Student: The target is a response regulator transcription factor from the Terrabacteria group, or possibly one domain of it. Where does the 85-residue minibinder sit?

Target: MSEDRQPLSAASSEKKGRPPPPIQVLIAESDSALGDLYREALEGNGWEVTVVADARSVLERFQQAPPTVLLLNTLPDSDPVTVVEQVRSMPGTQDVVIVVLYDSMDRVDVQRLAGLDVQAWLSKTRATREQLAETVRGLVAGGTRAGARDQT

Starting binder: SDEERVKQFLKENGVEIKKEGTHVITVSKDENGKFIVRLQDLETGKLYVFGPAKTIEAGLNKLEMALYVAKKKKFDPKFVFDLPN

Here is the predicted structure of the unmutated complex.
Amino acid sequence: MSEDRQPLSAASSEKKGRPPPPIQVLIAESDSALGDLYREALEGNGWEVTVVADARSVLERFQQAPPTVLLLNTLPDSDPVTVVEQVRSMPGTQDVVIVVLYDSMDRVDVQRLAGLDVQAWLSKTRATREQLAETVRGLVAGGTRAGARDQT
Amino acid sequence: SDEERVKQFLKENGVEIKKEGTHVITVSKDENGKFIVRLQDLETGKLYVFGPAKTIEAGLNKLEMALYVAKKKKFDPKFVFDLPN
Repeated sequence: MSEDRQPLSAASSEKKGRPPPPIQVLIAESDSALGDLYREALEGNGWEVTVVADARSVLERFQQAPPTVLLLNTLPDSDPVTVVEQVRSMPGTQDVVIVVLYDSMDRVDVQRLAGLDVQAWLSKTRATREQLAETVRGLVAGGTRAGARDQT
Repeated sequence: SDEERVKQFLKENGVEIKKEGTHVITVSKDENGKFIVRLQDLETGKLYVFGPAKTIEAGLNKLEMALYVAKKKKFDPKFVFDLPN
């Protein structure tokens, strides 16, 4: 692996050259074809991506191990406000980057969604998969720098 | 101009355009003419992103979202406009 992107310190430490754990992305999307498209685009960035189709599955995955990032689309069994509130009620989730993907919004939806503890609200129809990946990278870097252990 | 539109929107919403703050709201237009709004903590680097939006009107909607987040979290934002013609 010729590895321009490898951390220099990992190479200099000499152990086994083990890469750091990948960013883990959980995609909540009920349309399996669309979920596959997001997964394929994001996996090309070296991220570990899992797709689930409903809110129950999101919560089950969080109970096992919270991901680095949740990409949340509209789900058949719950609305995004409820899903975000449920995820954030669980211990150890304050650092999780939550991105909500929309087709459109009006002013009522703006107020409801802007009040959630969510790090990005991205247009599903206007954000390219490349822009999505860039956005996730920036959000993860910002979130990890924040040291968001503050859960009082 | 797009910058004038953004500044007018801020005035209409009672938002003071400050030069200092704990956070920065950046309103920018990318090389494809799409608007994006970023809200960032200047000390920690924690970031919020809104957009992209194809029109200035939709971009103002994203700015409104950023303002609601800042208000609710009691952030003290300054503003940067990167809106080339």

Tutor: Its third strand pairs with the target strand around Trp121, and its second helix lies against a neighboring target helix. All structures and outcomes here are computed predictions, untested by experiment.

Student: Binder Gly51 makes backbone hydrogen bonds with target Trp121 and Ser123. What does Gly51Phe do?

Tutor: It is predicted to destabilize the complex, and no reliable binding mode emerges. There is probably little room for a ring where the backbones meet.

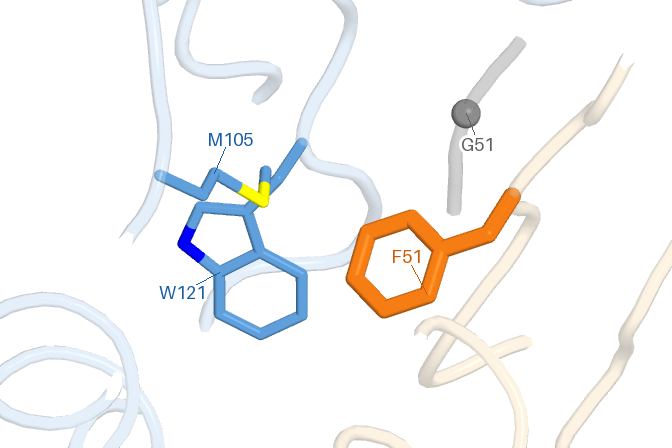
Gly51Phe, with the old side chain gray, the new one orange, and target Met105 and Trp121 blue. Each close-up shows one of several predicted models, with close polar atoms joined by dashes; the text goes by what most predictions agree on, which may be fewer bonds.

Student: And Tyr68Ile, in the binder's second helix, where tyrosine rests against target Gln111 and Ala114?

Tutor: This substitution is predicted to stabilize the complex greatly, so the mutant becomes the parent sequence. Ile68 contacts target Val110 and Gln111, while binder Lys46 and Tyr48 gain a salt bridge and a hydrogen bond, respectively, to target Asp117. A compact hydrophobic side chain may let the binder settle closer.

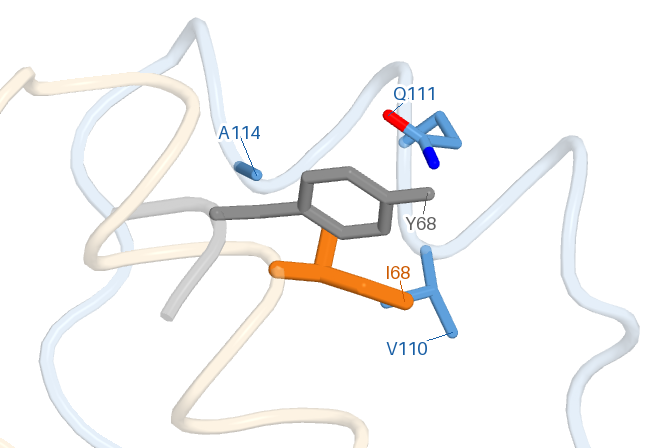
Tyr68Ile beside target Val110, Gln111 and Ala114.

Student: What about Gly51Thr, at the glycine that pairs with the target's backbone?

Tutor: Strong destabilization is predicted, with no dependable pose. Even a modest branched side chain seems to crowd this spot.

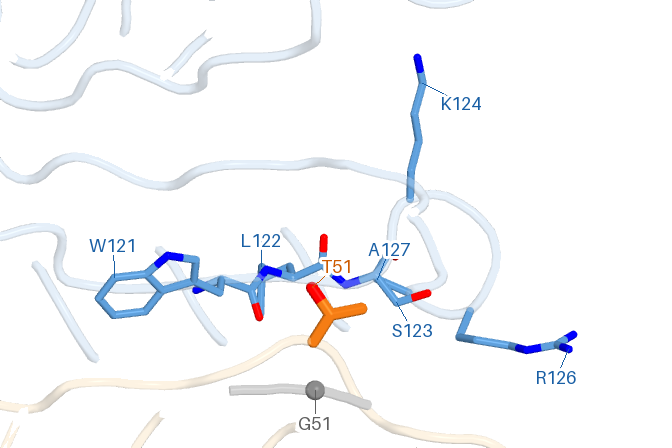
Gly51Thr overlaid on the parent's pose, near target Trp121, Ser123 and Arg126.

Student: Leu47, on the binder's third strand, leans on target Leu139. How does Leu47Ile fare?

Tutor: It is predicted to destabilize the complex. Isoleucine only grazes target Gln119 and Leu139, perhaps because branching nearer the backbone puts less bulk where leucine reaches.

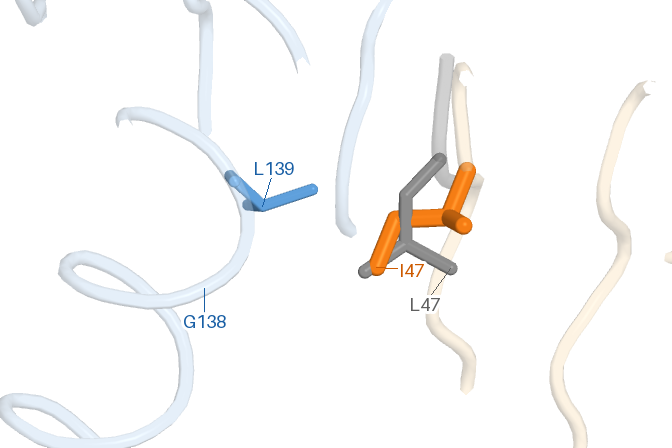
Leu47Ile with target Gly138 and Leu139.

Student: Suppose Lys34Met, Tyr48Leu and Val49Ala come together. Lys34 hydrogen-bonds to target Arg126's backbone, and Tyr48 to target Asp117. Val49 pairs with the target strand and touches target Thr135 and Leu139.

Tutor: The complex is predicted to be much less stable, and the binder's placement is uncertain. Lost hydrogen bonds and reduced packing could both matter, but their effects cannot be separated.

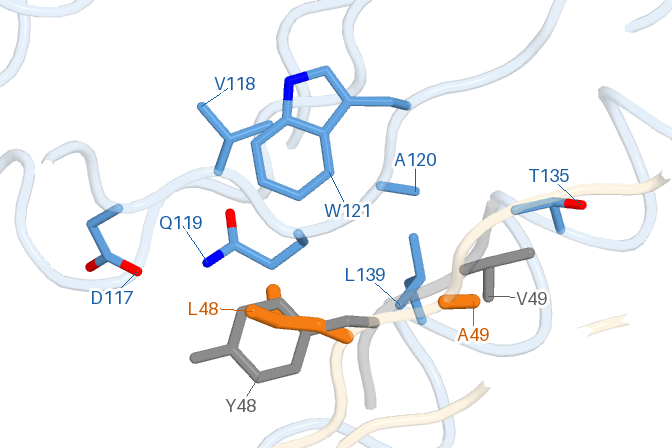
Val49Ala and Tyr48Leu near target Asp117, Trp121, Thr135 and Leu139.

Student: What happens with Ile68Gly, where isoleucine meets target Val110 and Gln111?

Tutor: The prediction is destabilization. Glycine merely brushes target Ala114, and binder Lys73 loses its salt bridge to target Asp117. Glycine offers little packing surface and may loosen the helix.

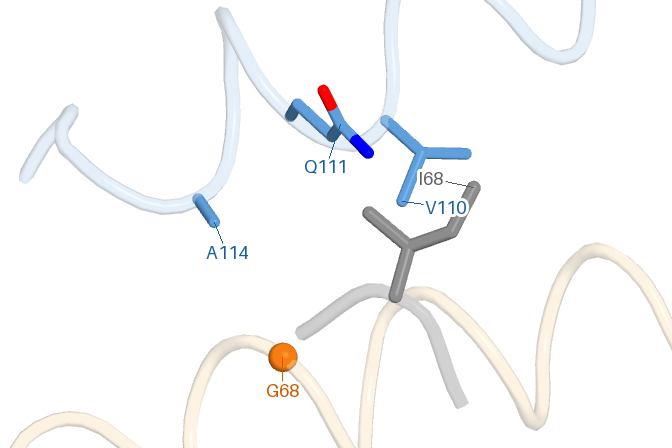
Ile68Gly facing target Val110, Gln111 and Ala114.

Student: And Lys34Tyr, Leu47Val and Tyr48Gln, replacing residues that contact target Arg126, Leu139 and Asp117, respectively?

Tutor: Together they are predicted to destabilize the complex severely, leaving no trustworthy arrangement. Smaller strand residues may cover the target less well, though no single substitution can be blamed.

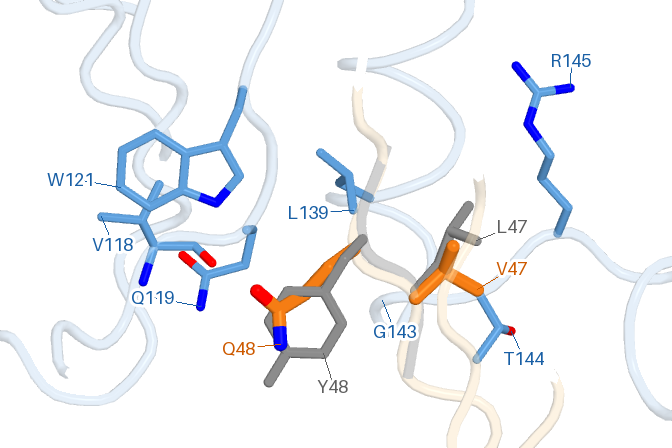
Tyr48Gln and Leu47Val near target Val118, Gln119 and Leu139.

Student: Binder Val49's side chain sits against target Thr135 and Leu139. What about Val49Tyr?

Tutor: A large loss of stability is predicted, without a clear pose. Tyrosine is probably too big to fit while the strands stay paired.

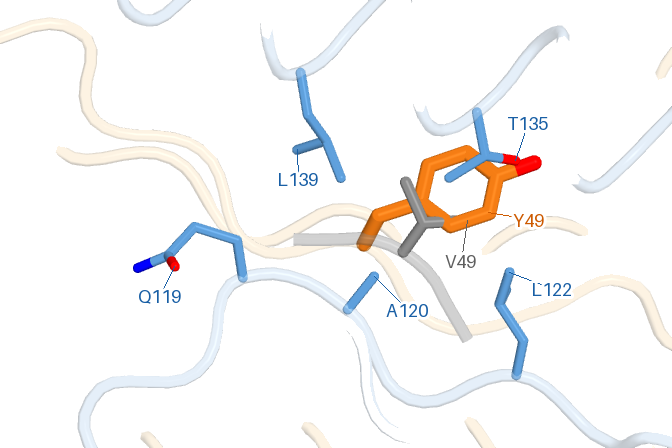
Val49Tyr among target Ala120, Leu122, Thr135 and Leu139.

Student: How about Leu47Glu, at the contact with target Leu139?

Tutor: That is predicted to destabilize the complex sharply, and the docking becomes uncertain. A carboxylate is likely a poor partner for a nonpolar patch.

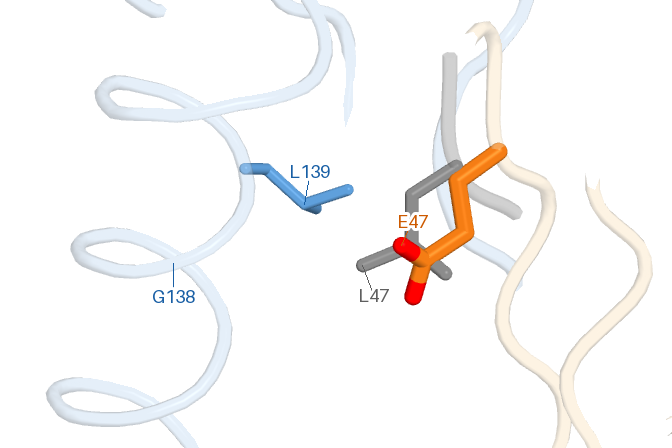
Leu47Glu beside target Gly138 and Leu139.

Student: Thr44, in a binder loop, only skims target Gly142. What does Thr44His do?

Tutor: It is predicted to be strongly destabilizing, with no reliable placement. So faint a contact does not explain the result.

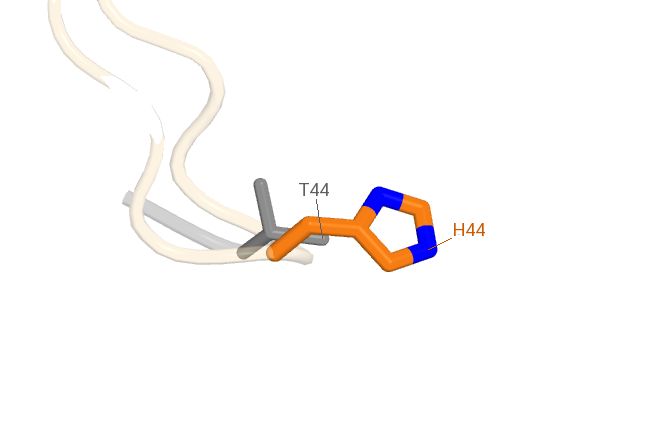
Thr44His, with no target residue near enough to draw.

Student: Take Gly51Thr, Met65Phe and Lys72Tyr. Besides the glycine's backbone pairing, Met65 touches target Val110 and Trp121, and Lys72 touches target Ala114 and Gly115.

Tutor: This combination is predicted to destabilize the complex greatly, leaving its geometry unresolved. Gly51Thr does that alone, so we learn little about the other two.

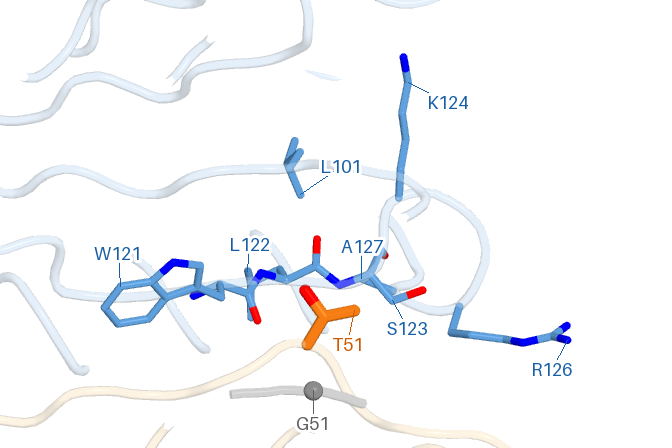
Gly51Thr from the combined mutant, overlaid on the parent's pose near target Trp121 and Ser123.

Student: What of Gly14Asn, Ile68Tyr and Val69Lys? Gly14 has no steady target contact, Ile68 meets target Val110 and Gln111, and Val69 meets target Ala114 and Trp121.

Tutor: The predicted complex is far less stable, with no convincing pose. Tyr68 reverses an earlier gain, and lysine may bring charge into a hydrophobic contact, but their shares are unknown.

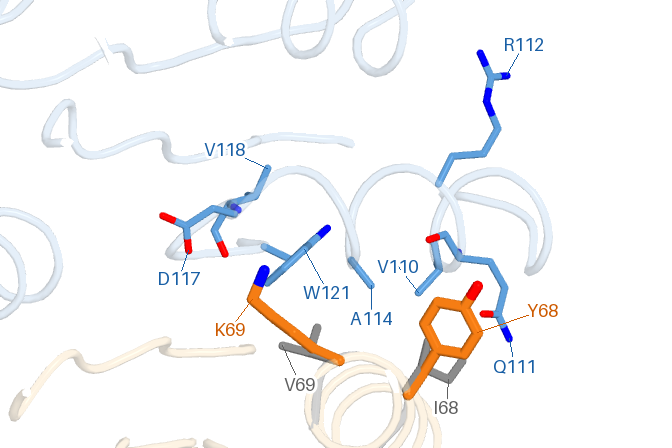
Val69Lys and Ile68Tyr overlaid on the parent's pose, near target Val110, Ala114 and Trp121.

Student: Binder Pro52 nestles against the target loop at Arg126 and Ala127. And Pro52Ala?

Tutor: It is predicted to destabilize the complex heavily, and no binding mode is well supported. Proline's ring may supply both packing and a rigid loop shape.

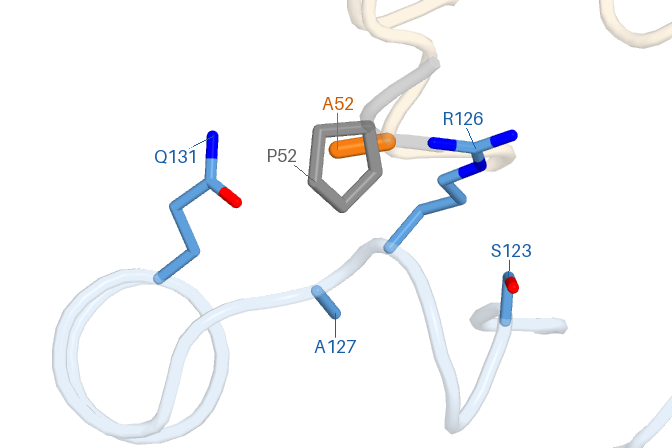
Pro52Ala with target Ser123, Arg126, Ala127 and Gln131.

Student: What does Val49Asn do to the valine facing target Thr135 and Leu139?

Tutor: Major destabilization is predicted, with the binder's position in doubt. Asparagine is near valine's size but polar and less suited to strands, so size alone is apparently not enough.

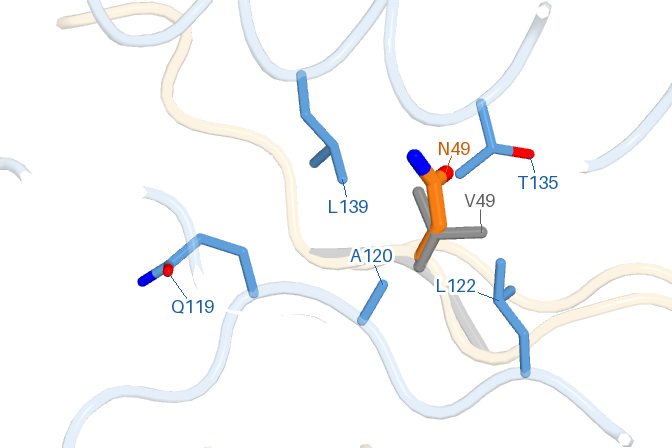
Val49Asn overlaid on the parent's pose, near target Thr135 and Leu139.

Student: And Lys72Glu, where the binder's helix lies over target Ala114 and Gly115?

Tutor: This is predicted to stabilize the complex, and it joins Tyr68Ile in the parent sequence. Glu72 still touches target Ala114, and binder Lys73 gains a hydrogen bond to that alanine's backbone. Glutamate may ease repulsion in a lysine-rich stretch of the binder.

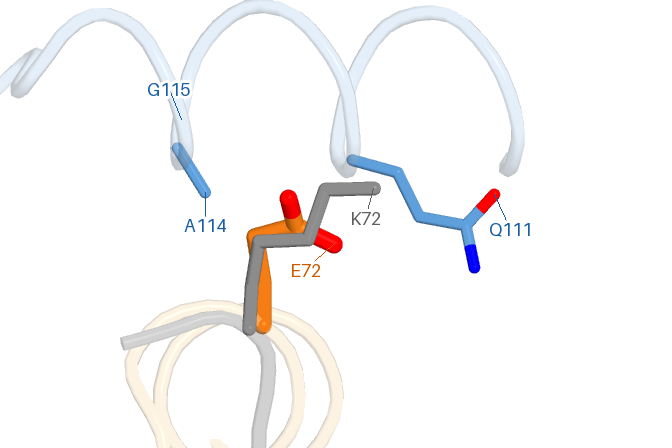
Lys72Glu beside target Gln111, Ala114 and Gly115.

Student: Binder loop residue Ala53 has no consistent target contact. What about Ala53Glu?

Tutor: It is predicted to destabilize the complex greatly. Glu53 gains a hydrogen bond to target Tyr102 and a salt bridge to Arg126, but binder Lys34 and Lys73 lose their hydrogen bonds to the target's backbone. The new contacts may pull the binder out of position.

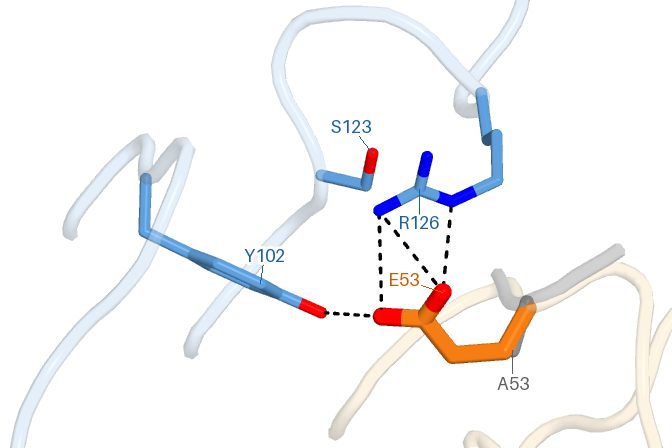
Ala53Glu with target Tyr102, Ser123 and Arg126.

Student: Consider Lys46Met, Leu47Met and Tyr48Leu. Lys46 and Tyr48 both engage target Asp117, and Leu47 touches target Leu139.

Tutor: Predicted stability falls steeply, and no pose is dependable. Removing both polar partners of target Asp117 is a plausible cause, though this mutant does not isolate it.

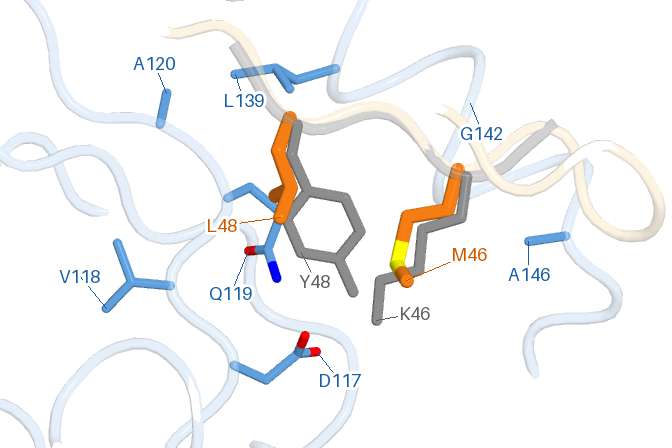
Tyr48Leu and Lys46Met overlaid on the parent's pose, near target Asp117, Val118 and Gln119.

Student: Consider Lys34Phe, Lys62Ile and Glu64Asp. Lys34 hydrogen-bonds to target Arg126's backbone, Lys62 grazes target Tyr102 and Asp103, and Glu64 forms a salt bridge with target Arg107.

Tutor: These are predicted to stabilize the complex greatly, and all enter the parent sequence. Phe34 lies against target Arg126, Ile62 brushes Tyr102, and Asp64 keeps the salt bridge. Binder Leu47 adds a backbone hydrogen bond to target Gln119, and binder Glu72 a hydrogen bond to target Gln111. Aromatic rings pair well with arginine, which may help, but the credit belongs to the set.

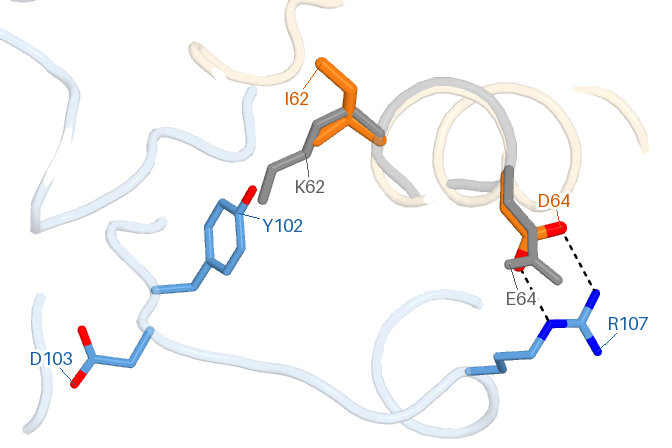
Glu64Asp and Lys62Ile with target Tyr102, Asp103 and Arg107.

Student: Which design comes out best overall?

Tutor: That one, carrying Lys34Phe, Lys62Ile, Glu64Asp, Tyr68Ile and Lys72Glu. Its interface is modelled with confidence, and its complex is predicted to be far more stable than the starting one.

Final binder: SDEERVKQFLKENGVEIKKEGTHVITVSKDENGFFIVRLQDLETGKLYVFGPAKTIEAGLNILDMALIVAKEKKFDPKFVFDLPN

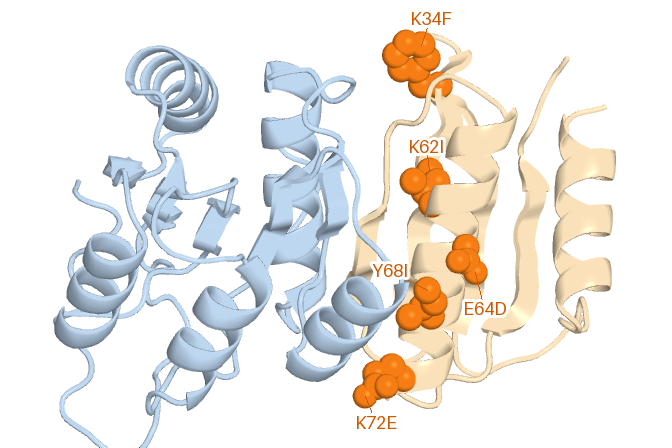
The final complex, with the target pale blue, the binder pale orange, and side chains that differ from the start as orange spheres.

Student: So what does this target want from a binder?

Tutor: The predictions favor backbone pairing from binder Val49 and Gly51 to target Gln119, Trp121 and Ser123, with a small hydrophobic residue at 49, glycine at 51 and proline at 52. Binder Leu47 covers target Leu139, while Lys46 and Tyr48 give target Asp117 polar partners.

On the binder's helix, they favor nonpolar Met65, Ile68 and Val69 over the patch around target Val110, Ala114 and Trp121, with glutamate at 72. The best design also has an acid at 64 facing target Arg107 and a ring at 34 against target Arg126.

They disfavor added bulk at 51, large or polar residues at 49, isoleucine or an acid at 47, and tyrosine or glycine at 68. They also disfavor histidine at 44, alanine at 52 and, despite its new salt bridge, glutamate at 53.